# A minibinder against a MaoC family dehydratase

Our starting design is a 73-residue minibinder, set against a MaoC family dehydratase from a Dehalococcoidia bacterium.

The target sequence, possibly a single domain: MSTTLPPLTEETAKPGTALNGYDRTITRSDIETFVGRTGEDIGSYEEGGALSVPTGMLMGLYGPLIHGTFHYEAGVHVSSDLTVTRIPRAEEPLHIGGEVLELFEKNGNKYVTFSVEVDSAAGERLARVEHTSIYALRKRST

The starting binder: MSELILVRVVARIRLPSGREFEIKAKALIPEEQLRSHVIAFLYSLPDRKKTAKAFWTDSEGNEKEAEVELIEN

The binder's fourth strand pairs with the target strand running from Val78 to Val84, through backbone hydrogen bonds. Its helix lies against the target's Phe34, Arg37, Thr38, Thr55 and Met59, while its third strand reaches Ile134 and Leu137. Every structure and outcome here comes from computation, with nothing measured. Each variant is compared with the baseline, the best design so far.

## The helix end and the paired strand

S44T makes predicted binding no different. Threonine adds a methyl group but, like serine, only grazes the target's His77. A few contacts elsewhere drop away, including the salt bridge from binder Lys26 to target Asp81. The baseline stands.

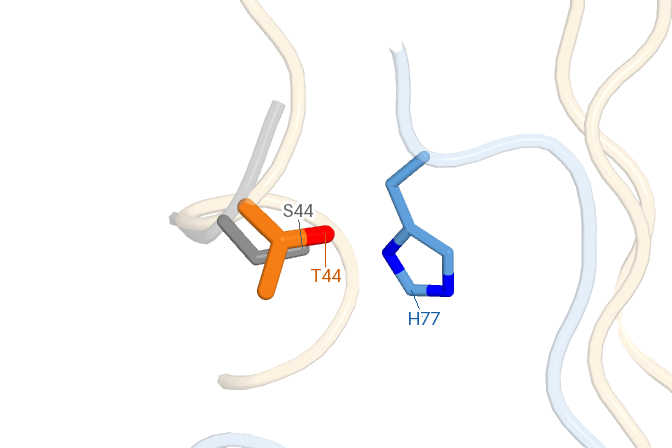
S44T beside target His77, with the old side chain gray, the new one orange and target residues blue. Only one of the repeated predictions is pictured each time, with dashes for its possible hydrogen bonds; a bond that most other predictions lack is treated as absent in the text.

Honestly, the K24Y and P30Y double mutant looks like a big step backward in the prediction. Lys24 originally makes backbone bonds to the target's Val78 and Ser80, and Pro30 rests on target Ile87. With both tyrosines, the binder cannot be placed reliably, and we can't assign blame to either.

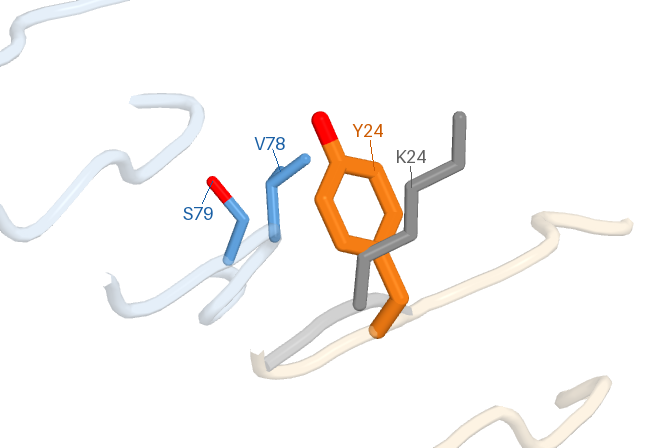
K24Y, shown with target Val78 and Ser79.

The likely effect of L4A with K26E is that binding gets weaker. Leu4 only brushes target Val84, whereas Lys26 pairs with the target strand and forms that salt bridge. Glutamate might repel target Asp81, but the pose is uncertain and both swaps could matter.

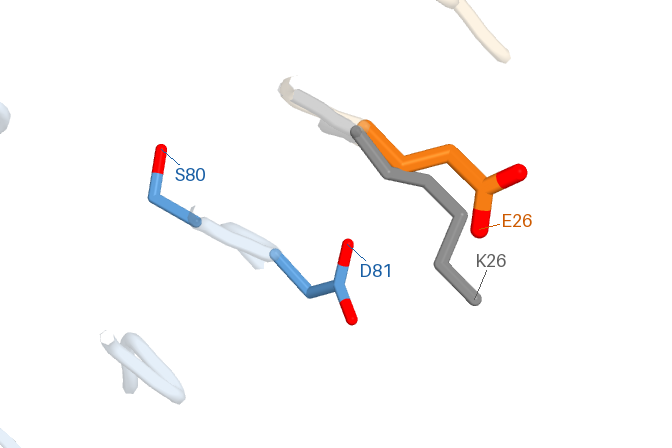
K26E, shown with target Ser80 and Asp81.

K24F leaves predicted binding about the same. Phenylalanine keeps the backbone bonds to the target's Val78 and Ser80 and adds packing against Ser79, without apparent benefit. So an aromatic ring can fit here, though we don't keep it.

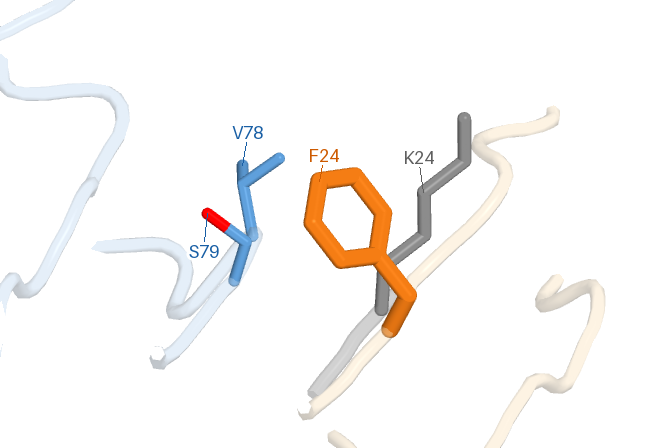
K24F alongside target Val78 and Ser79.

The I13E and K24P mutant looks like a large step backward computationally, with no dependable pose. Proline lacks the amide hydrogen that strand pairing uses. But Ile13, though it scarcely reaches target Val76, may support the binder's fold, so either swap could be responsible.

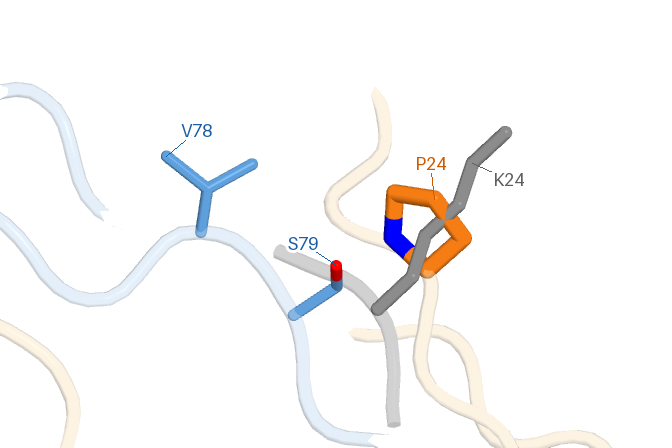
K24P alongside target Val78 and Ser79.

The likely effect of L28D is that binding gets much stronger. Leucine packs against target Thr83 and makes backbone bonds to Leu82 and Val84; aspartate keeps only the Leu82 link. Elsewhere, binder Ser36 gains packing on target Glu40. These contacts don't explain so large a gain, but L28D joins the baseline.

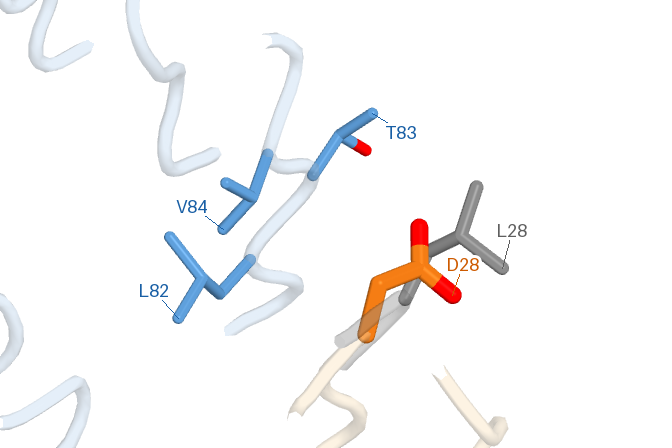
L28D with target Leu82, Thr83 and Val84.

## The helix face and the neighboring strands

S36I makes predicted binding weaker. Serine hydrogen-bonds to the target's Glu40 and Tyr45. Isoleucine keeps packing on Phe34 and Thr38 and reaches Val35, Tyr45 and Pro54, but has no hydroxyl. Apparently the extra nonpolar contact doesn't repay the lost hydrogen bonds.

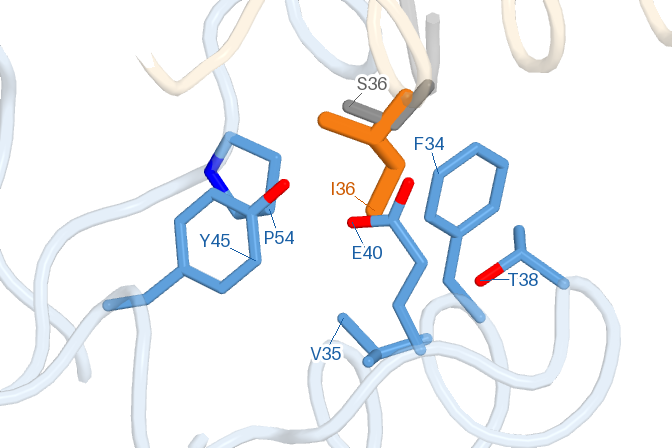
S36I among target Phe34, Val35, Thr38, Glu40, Tyr45 and Pro54.

Honestly, the K24N and K26R mutant looks like a wash in the model. Both positions keep their backbone bonds, and arginine, still positive, preserves the salt bridge to target Asp81. Neither swap is carried forward.

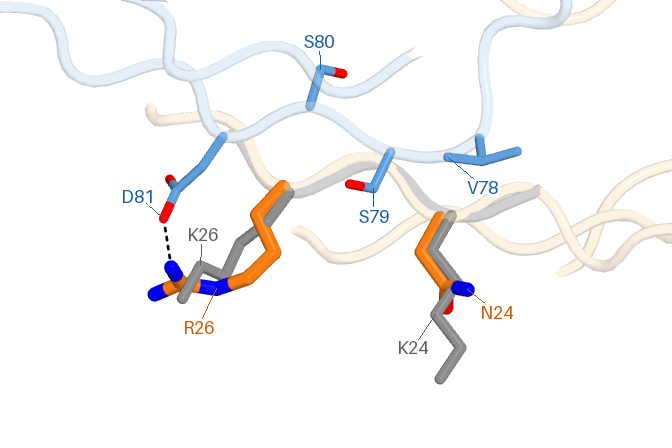
K24N and K26R along target Val78, Ser79, Ser80 and Asp81.

The likely effect of A40G is that binding gets much weaker. Alanine's methyl nestles against the target's Phe34 and Gly56, which glycine hardly reaches. Losing that fit probably matters, and glycine may also loosen the helix.

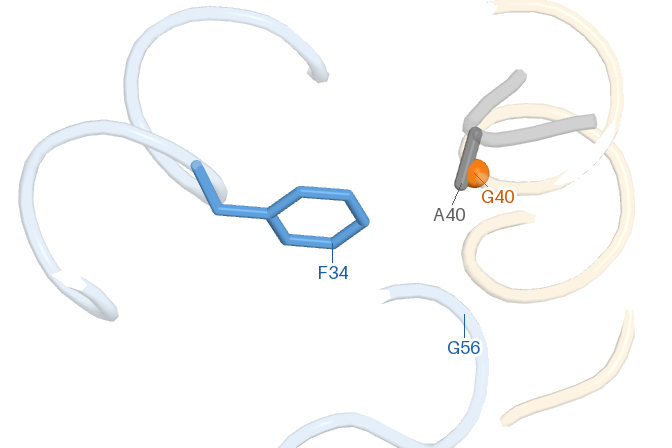
A40G facing target Phe34 and Gly56.

Y43D makes predicted binding far weaker. Tyrosine lies against target Arg37, and aspartate trades that packing for a salt bridge. Binder Ser36 and His37 also lose contacts. An exposed charge pair may be poor compensation for a large side chain's packing.

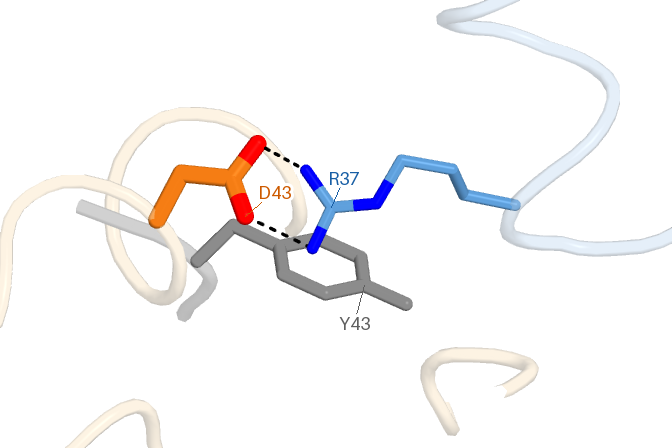
Y43D next to target Arg37.

The R19K mutant looks like a step backward in the prediction. Both side chains hydrogen-bond to the backbone of target Arg138, and lysine no longer brings its charge close to target Arg140. That sounds helpful, so the contacts leave this result unexplained.

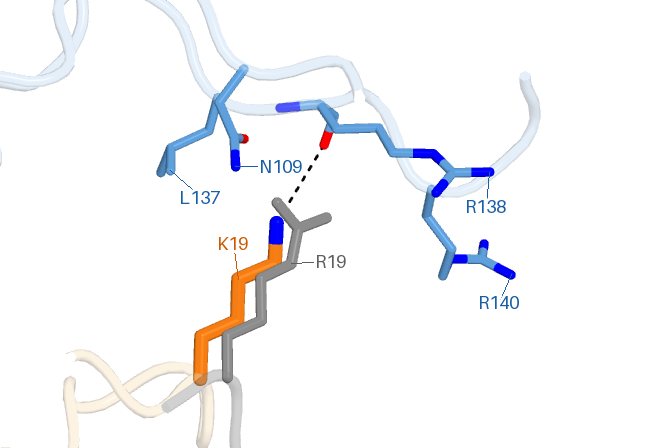
R19K near target Asn109, Leu137, Arg138 and Arg140.

The likely effect of S44T, now on the L28D baseline, is that binding gets stronger. Where serine grazes target His77, threonine now hydrogen-bonds and packs, and binder Phe41 reaches that histidine too. Perhaps this background positions the helix to use the swap. We keep it.

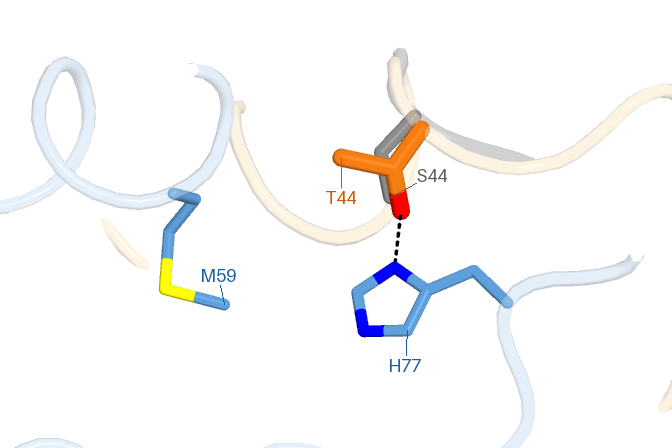
S44T with target Met59 and His77.

## The strand ends and the interface rim

K24E with D28F makes predicted binding much weaker. Both positions retain their backbone bonds, but binder Ser36 loses its hydrogen bond to target Glu40, and binder His37 lets go of target Thr55. The helix may be sitting less well; which swap causes that is unresolved.

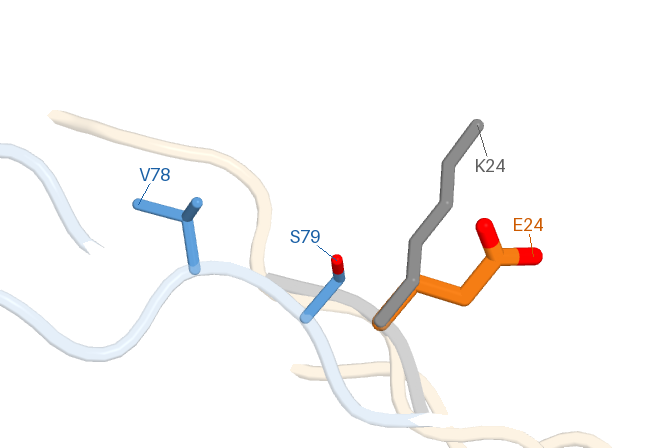
K24E beside target Val78 and Ser79.

Honestly, the I23P and K24E mutant looks like an improvement in the model. Proline, in a binder loop, keeps isoleucine's contact with target Val78 but leaves His77, which binder Leu45 now meets. Binder Phe41 gains target Met59. Glutamate preserves the strand pairing, though the salt bridge to target Asp81 disappears. Both swaps enter the baseline, sharing the credit. This also casts suspicion on D28F in the previous variant.

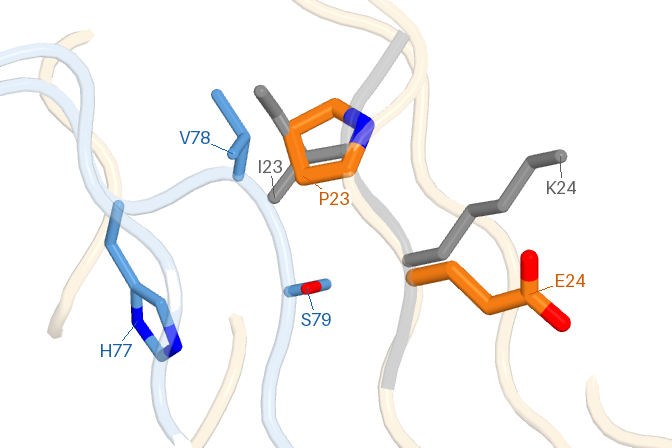
I23P and K24E with target His77, Val78 and Ser79.

The likely effect of E24R, P30N and Y43F together is that binding gets much weaker. The binder shifts. Position 24 loses its strand pairing, position 30 leaves target Ile87, and phenylalanine only skims target Arg37 and Thr38. Binder Asp28 also unpairs from target Leu82. No single swap can be blamed.

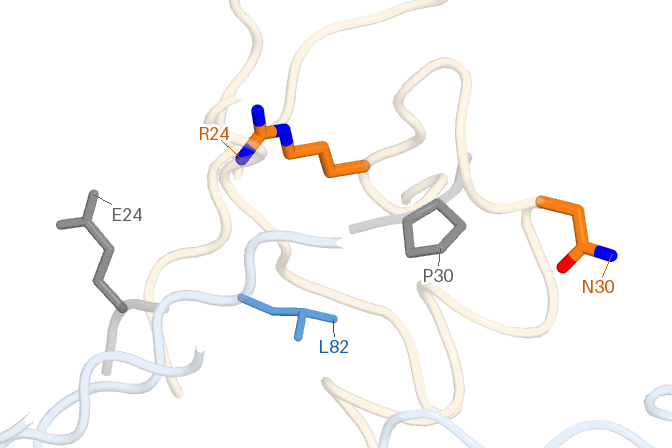
E24R and P30N near target Leu82, with the old binder laid onto the new pose.

R19Q, Y43R and D47G together make predicted binding stronger. Glutamine hydrogen-bonds to the target's Asn109 and Arg138, removing a positive charge from beside Arg138 and Arg140. Binder Arg43 packs on target Arg37 as tyrosine did, despite their like charges. Position 47 makes no lasting contact before or after. Charge relief at 19 is a plausible contributor, but untested alone. All three are kept.

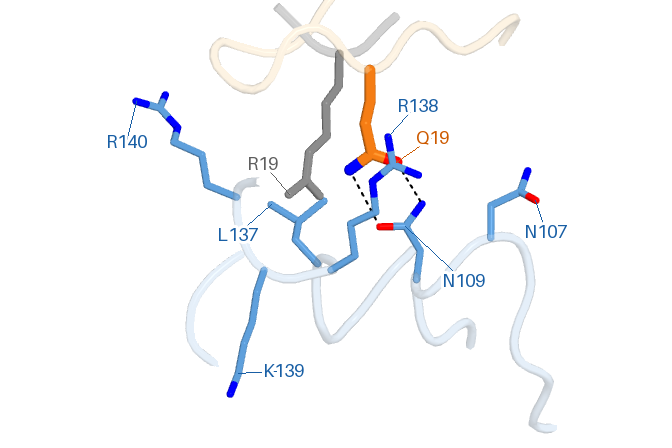
R19Q among target Asn107, Asn109, Leu137, Arg138, Lys139 and Arg140.

## The whole interface

That last variant is the best overall, combining R19Q, I23P, K24E, L28D, Y43R, S44T and D47G. Its interface is confidently modelled, and it is predicted to bind far better than the start.

The final sequence: MSELILVRVVARIRLPSGQEFEPEAKADIPEEQLRSHVIAFLRTLPGRKKTAKAFWTDSEGNEKEAEVELIEN

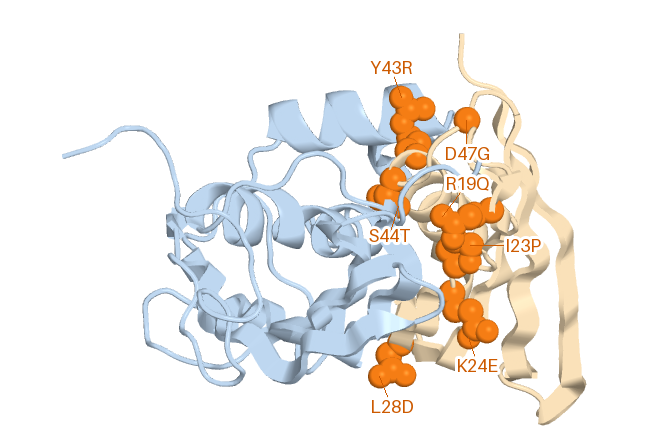
The final complex, target pale blue and binder pale orange, with side chains that differ from the start as orange spheres.

So what does this target want? The predictions favor backbone pairing from binder positions 24, 26 and 28 to the target's Val78, Ser80 and Leu82. Position 24 accepts varied side chains, and the salt bridge from 26 appears dispensable. At 28, aspartate is strongly favored over leucine, for unclear reasons.

On the binder helix, they favor serine's hydroxyl at 36, alanine's methyl at 40, a side chain large enough to pack on target Arg37 at 43, and, with Asp28 present, threonine at 44 against target His77. Binder Gln33 and His37 hold target Thr55, although neither was varied. Gln19 and Pro23 are supported only in combination with other swaps.

The predictions argue against isoleucine at 36, glycine at 40, aspartate at 43 and lysine at 19. More tentatively, since these swaps were never isolated, avoid proline at 24, glutamate at 26, phenylalanine at 28 and replacing Pro30.